# Editing a nanobody against a PadR family regulator

The target was a PadR family transcriptional regulator from an unclassified Halobaculum.

Target sequence: MDDDLTAFQRDVLYTVASLGDPYGLAIRDELSDYYGTEVNHGRLYPNLDELADRGYLVKTCHDERKNTYSLTDRGRALIVERHEWEADCILQRSERPAPEPTA

Starting nanobody, numbered sequentially rather than by an antibody scheme: EVQLVESGGGVVQPGGSLRLSCAASGSISSYNPMAWYRQAPGKQRELVALISYSGNGNSADSVKGRFTISRVNAKDTVYLQMNSLRPEDTALYYCYMFGFPSNILGVYWGQGTLVTVSS

Backbone model:
């Protein structure tokens, strides 16, 4: 698991994963809905570029000079590994009754 | 396209055993984890066990030592061996897969198989 990613960058990767090669505007809209507040262009696009530079995304120039963003194998692996880690956390904390006091 | 089909549920007495199976169809697994969830009446659906593609499985503390998750990747099938069953294990058991059987992240659920533990 890469410790260098910010929480926002991880959320961006999940958002790309869920939308299937989205344009940047779709990513912005989805994150804005998730956060309950508008995501700034000046925050999003530098982070998309950084994720691409670090090998998590591929930026592709597309129709009307808009860019789409696709996960690389590294990006997909990060998401799968994160999910497994989250599941391990839940399994350690699943429906276990509080211990009875023993005096 | 991806379909998960559970089988193996039924009615069993306390202390009994059941083996649930879940076959994935419509995709070739590419390192996707699989899991079992359950939902008892009036309760939220809960994670019971998860297994990585490489076969590293983990189970909830409430069933640890009694339930074992396993998989056979050549068959795209995951199993849940349930031993020493208790009435509180009564629930609808769902197969689950997470990952990228295509380019798009997906969460896939089976229809559920009912397990009833009663004397």

All structures and binding effects described here were computed, not measured.

## Candidate 1: S59→D + F98→I + F100→I + L105→F

In the binder's CDR3, F98 lay against target I79 and H83, while F100 nestled among target A17, L71, R76, I79 and V80. Binder L105 touched target A17 and I79 and shared a backbone hydrogen bond with A17. In CDR2, S59 grazed target L91.

The variant was predicted to associate far less readily than the starting nanobody, which remained the working design. No reliable pose emerged. Removing both aromatic rings from a largely hydrophobic patch was a plausible cause, though no edit was isolated.

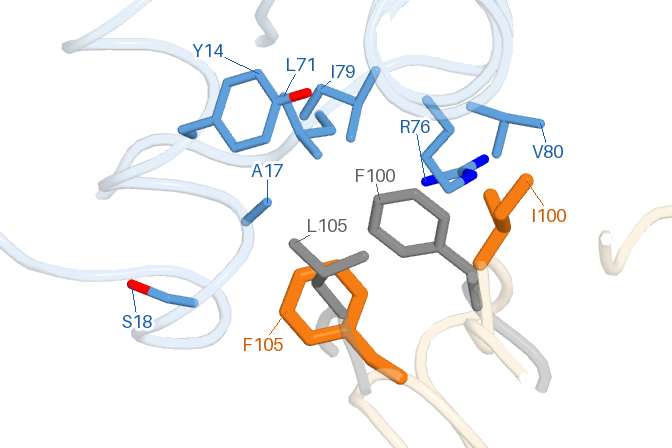
F100→I + L105→F overlaid on the earlier pose near target A17, L71 and I79, with old side chains gray, new ones orange and target residues blue. In every panel, a dashed line is a polar contact in that particular model; the description keeps to bonds found in a majority of the models.

## Candidate 2: P33→S + L50→V + F100→S + L105→I

Binder P33 in CDR1 rested on target V80 and E84, and L50 in CDR2 on target E84 and A87. Binder F100 and L105 both met target A17 and I79.

In the prediction, these edits seemed to hurt binding severely, and they were dropped. The binder could not be placed with confidence. Small, polar serines probably covered too little nonpolar surface.

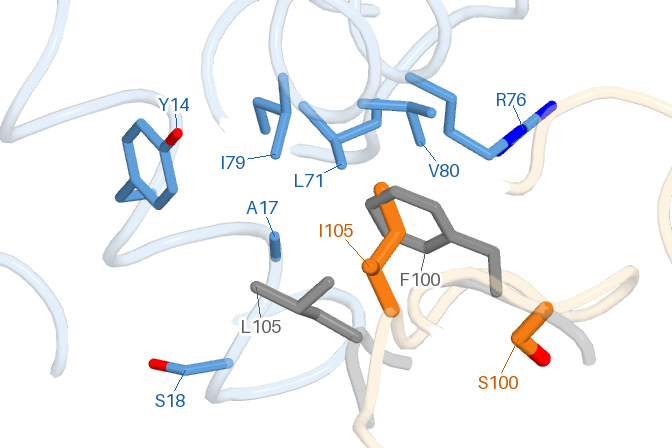
L105→I + F100→S beside target A17, L71, I79 and V80.

## Candidate 3: L105→V

Binder L105 touched target I79 and held target A17 through both packing and a backbone hydrogen bond.

With valine, the binder ranked alongside the working design in predicted binding, so leucine stayed. V105 lost target I79 but kept its hold on A17. The extra reach appeared dispensable, and a bond between backbones does not require a long side chain.

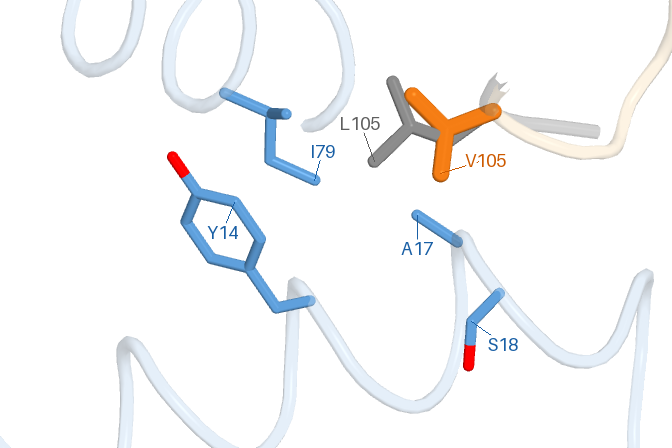
L105→V near target A17, S18 and I79.

## Candidate 4: P33→F

The compact ring of binder P33 sat against V80 and E84 on a target helix.

The variant was predicted to associate more readily and became the working design. F33 lay on target H83, E84 and A87, its broader ring probably covering the helix better. Elsewhere, binder Y31 gained target D73 and A77 and binder L50 gained target L91, while framework D61 lost a backbone hydrogen bond to target S94.

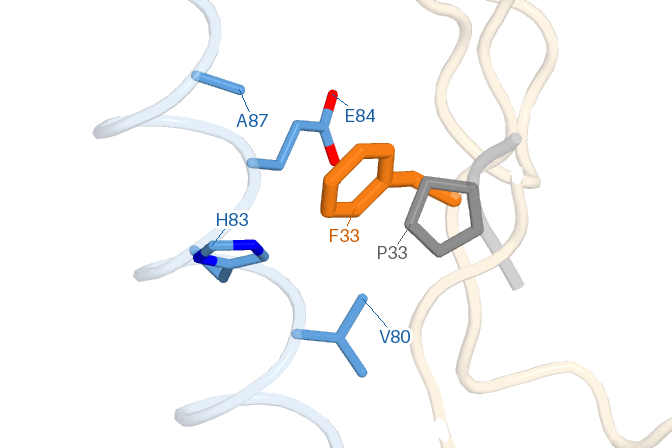
P33→F against target V80, H83, E84 and A87.

## Candidate 5: Y31→R + F33→S + Y96→H

In CDR1, Y31 contacted target D73, R76 and A77, and F33 covered target H83, E84 and A87. In CDR3, Y96 hydrogen-bonded to target H83.

The edits seemed to damage computed binding badly and were discarded. No dependable structure resulted. Serine presumably gave up the phenylalanine's packing, and arginine may have been repelled by target R76.

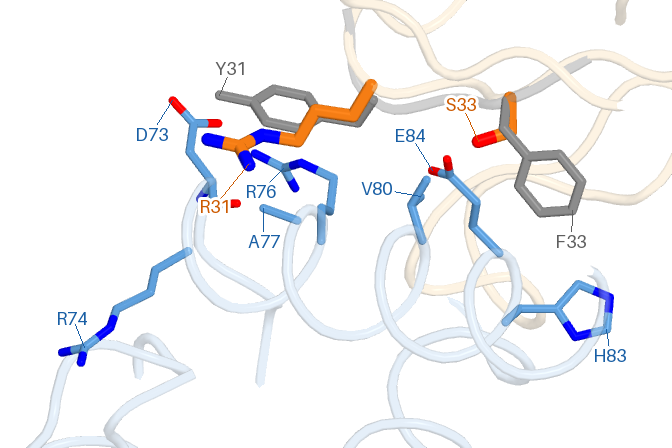
Y31→R + F33→S overlaid on the earlier pose near target R76, A77, H83 and E84.

## Candidate 6: Y31→K + S52→Y + F100→H

Binder Y31 and F100 both leaned on target R76, with F100 also meeting the hydrophobic side chains nearby. In CDR2, S52 only brushed target E84.

With these edits, predicted binding ranked far below that of the working design, which stood. The pose was uncertain. Histidine, though aromatic, is smaller and more polar than phenylalanine and may have suited the patch poorly, but the other edits could also have contributed.

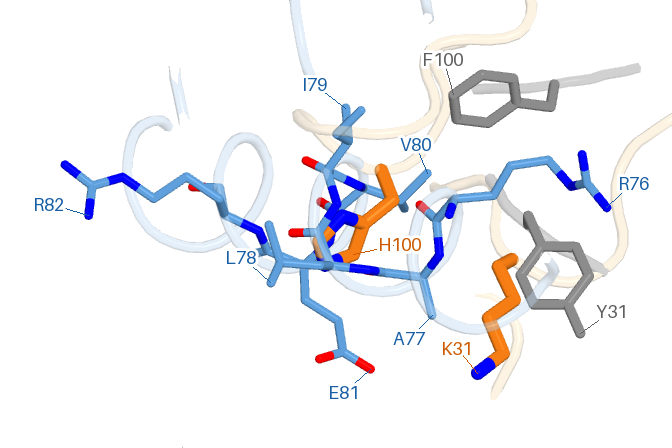
F100→H + Y31→K overlaid on the earlier pose near target R76, A77, I79 and V80.

## Candidate 7: Y31→L + F98→Y + G99→A + P101→T

Binder Y31 touched target D73, R76 and A77. In CDR3, F98 lay across target I79, V80 and H83, G99 skimmed target V80, and P101 had no lasting contact.

The variant was predicted to associate less readily than the working design and was set aside. Binder L31 lost target D73, Y98 kept the old ring's partners, and binder N103 gained target D21. These contacts did not clearly explain the decline; a hydroxyl in nonpolar surroundings or an altered loop shape might have been responsible.

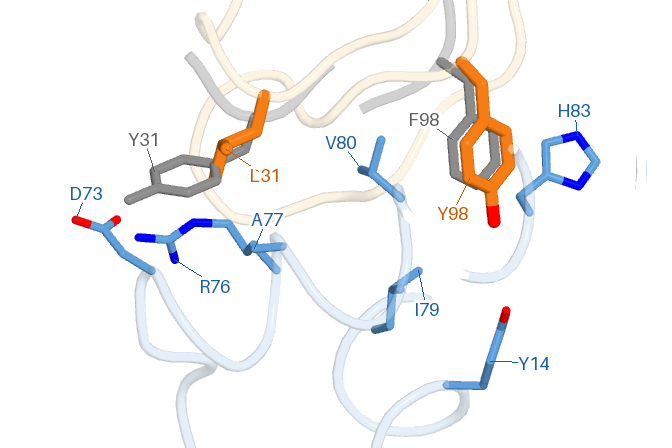
Y31→L + F98→Y near target R76, A77, I79 and H83.

## Candidate 8: Y31→H + L50→D + S59→G

Binder Y31 rested on target D73, R76 and A77, and binder L50 on target A87, D88 and L91. Binder S59 just reached target L91.

The combination seemed neutral for predicted binding and was not kept. H31 and G59 made only glancing contacts, and D50 placed a negative charge near target D88. The absence of a net penalty suggested that neither Y31 nor L50 was essential.

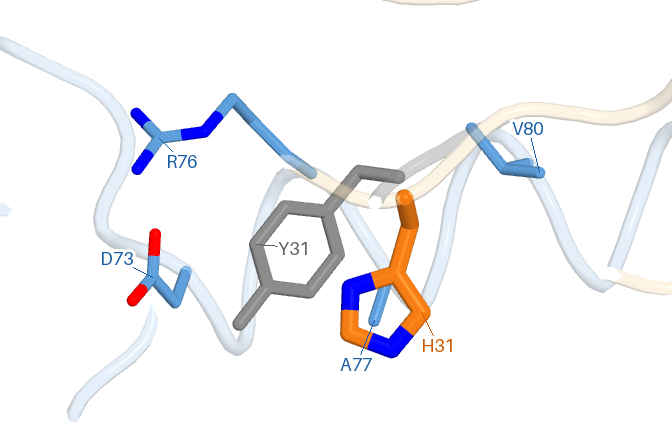
Y31→H beside target D73, R76, A77 and V80.

## Candidate 9: G99→F

Binder G99, between the CDR3 phenylalanines, lightly touched target V80.

With this edit, the binder ranked below the working design in predicted affinity, and glycine stayed. The new ring still only grazed V80. Binder N103 gained target D21, but binder Y31 lost target D73 and binder L105 lost target I79. The bulk apparently shifted the loops without adding useful packing of its own.

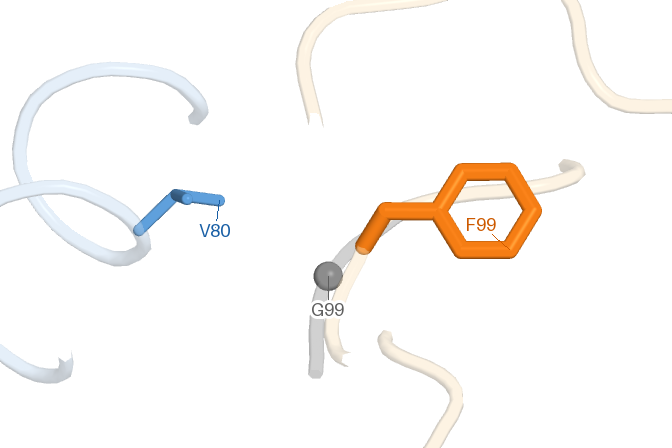
G99→F near target V80.

## Candidate 10: G99→Y

The same binder glycine, with its marginal contact to target V80, became tyrosine.

This variant was predicted to associate far less readily than the working design and was rejected. It yielded no trustworthy pose. Together with the phenylalanine result, this suggested that the loop accommodated a large ring poorly here, though the hydroxyl's extra cost went unexplained.

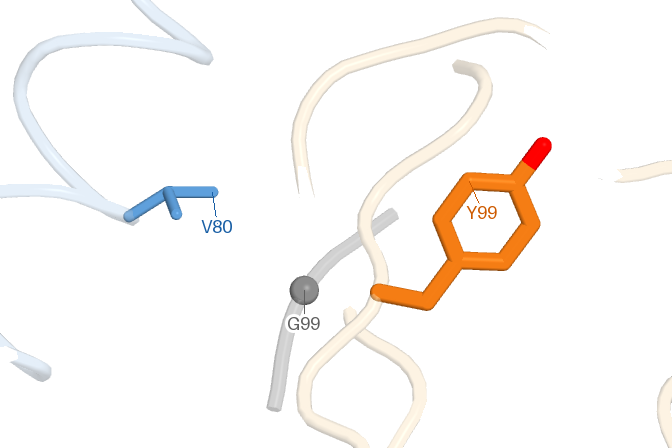
G99→Y near target V80.

## Candidate 11: F33→Y + S52→R + S59→T + F100→Y

Binder F33 covered target H83, E84 and A87, and binder F100 occupied the patch containing target I79. Binder S52 and S59 skimmed target E84 and L91, respectively.

The edits seemed to hurt modelled binding, leaving the working design unchanged. Y33 and T59 preserved the earlier contacts, and R52 formed salt bridges with target E84 and D88, but Y100 lost I79. Surface salt bridges often yield little because water competes for the charges, so they may not have offset a poorer fit at position 100.

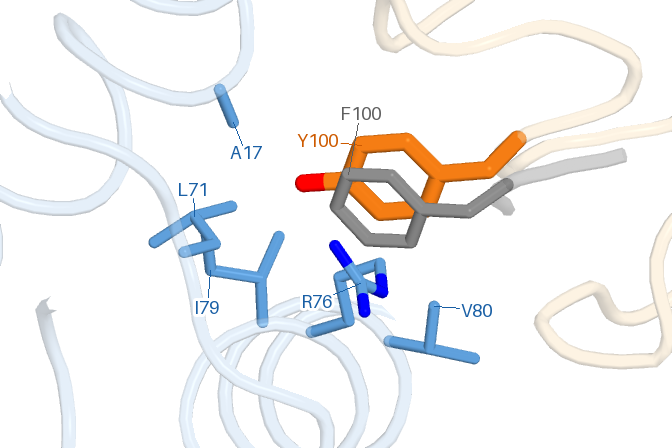
F100→Y among target A17, L71, R76, I79 and V80.

## Candidate 12: Y31→L + Y53→S + P101→V + L105→V

Binder Y31 met target D73, R76 and A77, and binder L105 met target A17 and I79. Neither Y53 in CDR2 nor P101 in CDR3 had a steady partner.

With these edits, the binder ranked above the working design in predicted binding and replaced it. S53 made a backbone hydrogen bond to target E84, and binder N103 reached target D21. Binder L31 touched only lightly, V101 stayed free, and V105 kept target A17. The small serine may have let CDR2 approach the helix, but the credit belonged to the group.

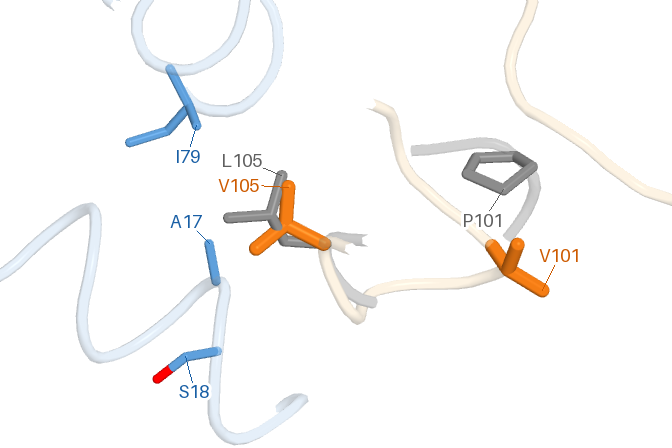
L105→V + P101→V with target A17, S18 and I79.

## Candidate 13: S59→G

Binder S59 lay at the edge of the interface, scarcely meeting target L91.

The variant was predicted to associate about as readily as the working design, so serine remained. G59 brushed target L91 and E95, and the serine side chain had probably contributed little.

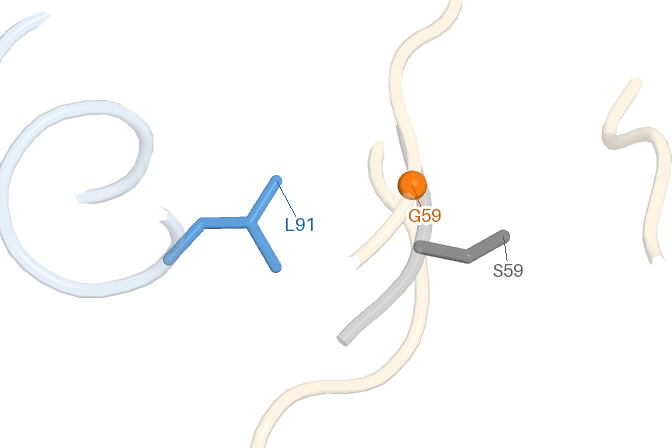
S59→G near target L91.

## Candidate 14: F33→R + Y96→W + I104→T

Binder F33 and Y96 both pressed against target H83, with Y96 also hydrogen-bonding to it. In CDR3, I104 rested on the target's loop residue G20.

The edits seemed to weaken predicted binding greatly and were abandoned. No convincing pose was found. Arginine replaced a nonpolar ring with a charge, and the larger tryptophan lacked tyrosine's hydroxyl, so the fit around H83 may have been disrupted.

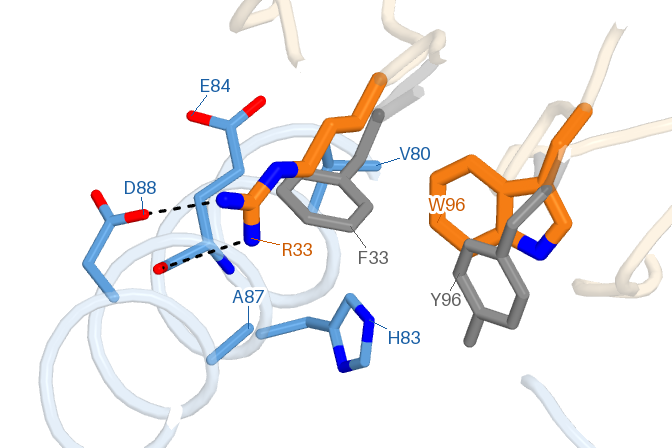
F33→R + Y96→W near target H83, E84 and A87.

## Candidate 15: M34→R + G57→T + G99→A

Binder M34, G57 and G99, in CDR1, CDR2 and CDR3 respectively, made no persistent target contact in the working design.

With these edits, the binder ranked higher in predicted binding and became the working design. The new residues also stayed clear of the target. However, binder L31 settled on target V80, S52 packed against target E84, and S53 added a hydrogen bond to it. Binder A60 lost target L91, and binder N103 lost a hydrogen bond to target R76. The benefit was probably indirect, perhaps because replacing glycines stiffened the loops.

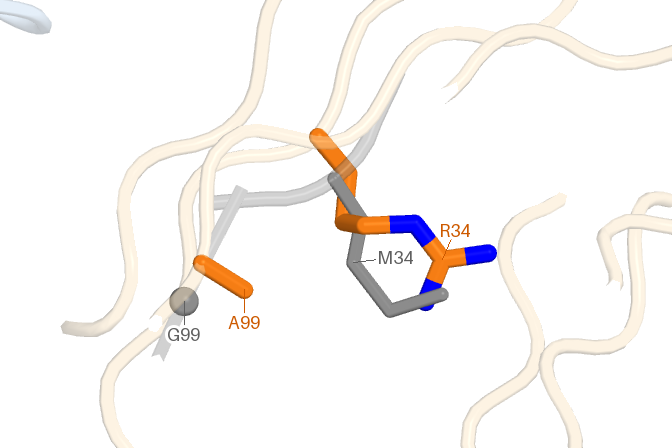
M34→R + G99→A, with no target residue close enough to be drawn.

## Candidate 16: L50→F

Binder L50 lay against target A87, D88 and L91.

The variant was predicted to associate as readily as the working design, which was retained. F50 exchanged target L91 for E84, while binder S53 lost its hydrogen bonds to E84 and binder L31 lost target V80. New packing and lost contacts may have cancelled.

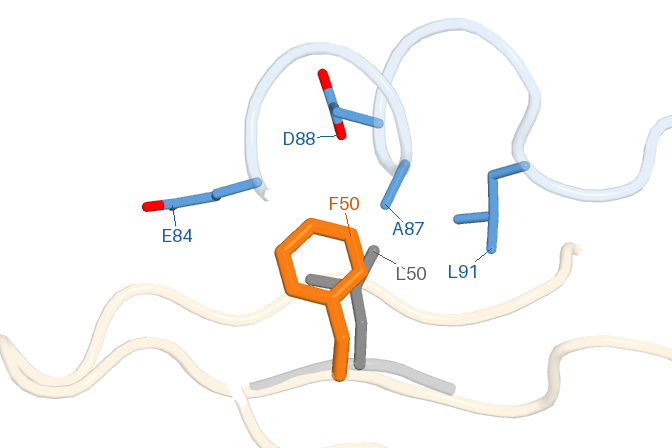
L50→F beside target E84, A87, D88 and L91.

## Candidate 17: N32→V + L50→F + N58→D + Y96→M

In CDR1, N32 grazed target V80 and E84. In CDR2, L50 and N58 both met target D88 and L91, with N58 hydrogen-bonding to D88. Binder Y96 packed against and hydrogen-bonded to target H83.

The edits seemed to hurt computed binding and were not adopted. F50 kept leucine's partners, but V32 lost contact, M96 scarcely reached H83, and D58 faced D88 with a like charge. Since L50→F alone had been neutral, the lost hydrogen bonds and the repulsion were likelier causes.

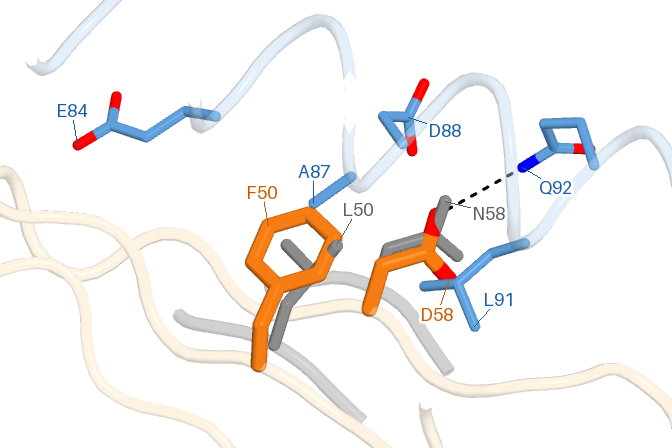
L50→F + N58→D near target A87, D88 and L91.

## Candidate 18: F33→R + F98→N + I104→F

Binder F33 and F98 together covered the target helix from I79 to A87, and binder I104 touched target G20.

With these edits, expected binding ranked far below that of the working design, which was kept. The complex could not be modelled reliably. Polar replacements for both rings probably stripped away central hydrophobic packing, while the effect of F104 remained unknown.

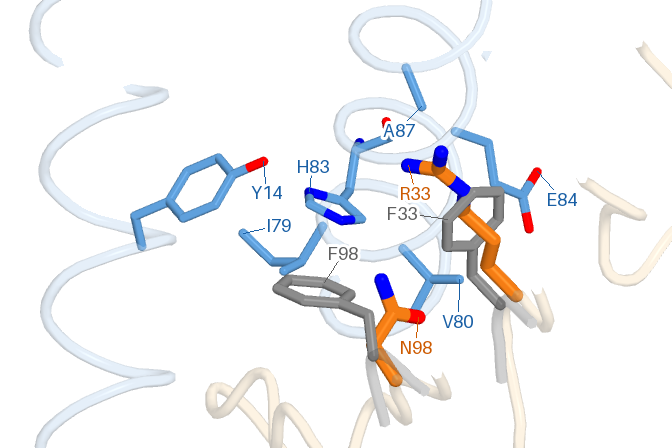
F33→R + F98→N overlaid on the earlier pose near target I79, V80, H83 and A87.

## Candidate 19: F100→Y

Binder F100 sat among target A17, L71, R76, I79 and V80.

The variant was predicted to associate less readily than the working design, so phenylalanine stayed. As in candidate 11, Y100 lost I79 and kept the other partners. The added hydroxyl was probably costly to bury or nudged the ring out of place.

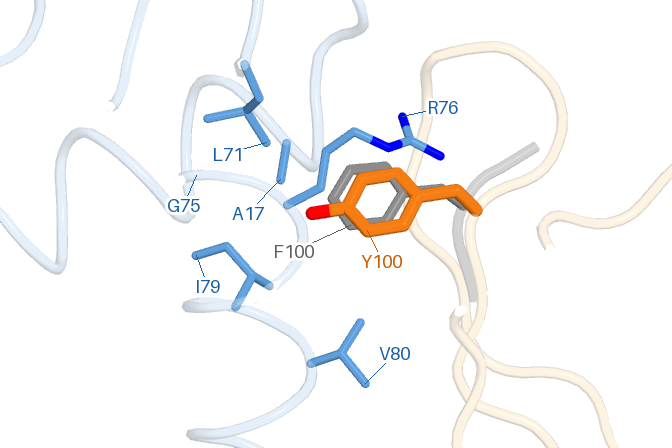
F100→Y with target A17, L71, G75, R76, I79 and V80.

## The final design

Candidate 15 was the best overall, with predicted binding far better than the start. It carried Y31→L + P33→F + M34→R + Y53→S + G57→T + G99→A + P101→V + L105→V.

Final sequence: EVQLVESGGGVVQPGGSLRLSCAASGSISSLNFRAWYRQAPGKQRELVALISSSGNTNSADSVKGRFTISRVNAKDTVYLQMNSLRPEDTALYYCYMFAFVSNIVGVYWGQGTLVTVSS

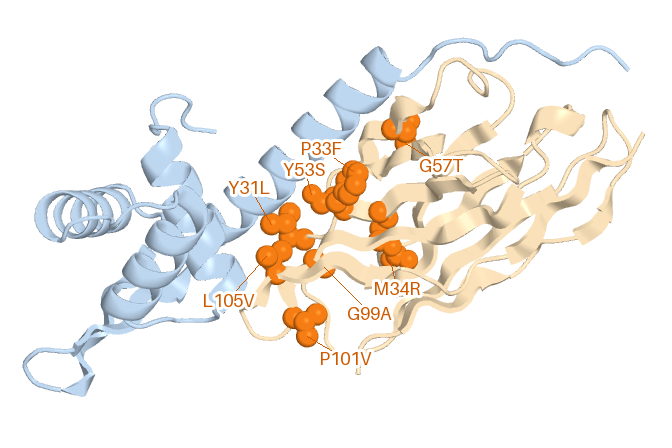
The final complex, with the target pale blue, the binder pale orange and side chains that differ from the start as orange spheres.

## What the target wants

The predictions favored aromatic, nonpolar cover along the target helix from R76 to A87, supplied by phenylalanines at binder positions 33, 98 and 100. Single edits supported positions 33 and 100, whereas the case for 98 rested on combinations. Binder L47 and L50 extended the packing to target L91, although position 50 tolerated change.

Around this core, the favored design placed hydrogen-bonding residues: binder Y96 for target H83, S53 for target E84, N58 for target D88 and N103 for target D21. Binder I104 covered target G20, and either leucine or valine at 105 preserved the backbone bond to target A17.

The predictions favored keeping binder position 99 small and position 100 free of a hydroxyl. They also disfavored combinations that put serine or arginine at 33, removed the rings at 98 or 100, or sacrificed the hydrogen bonds at 58 and 96. Added salt bridges were no guarantee of better predicted binding.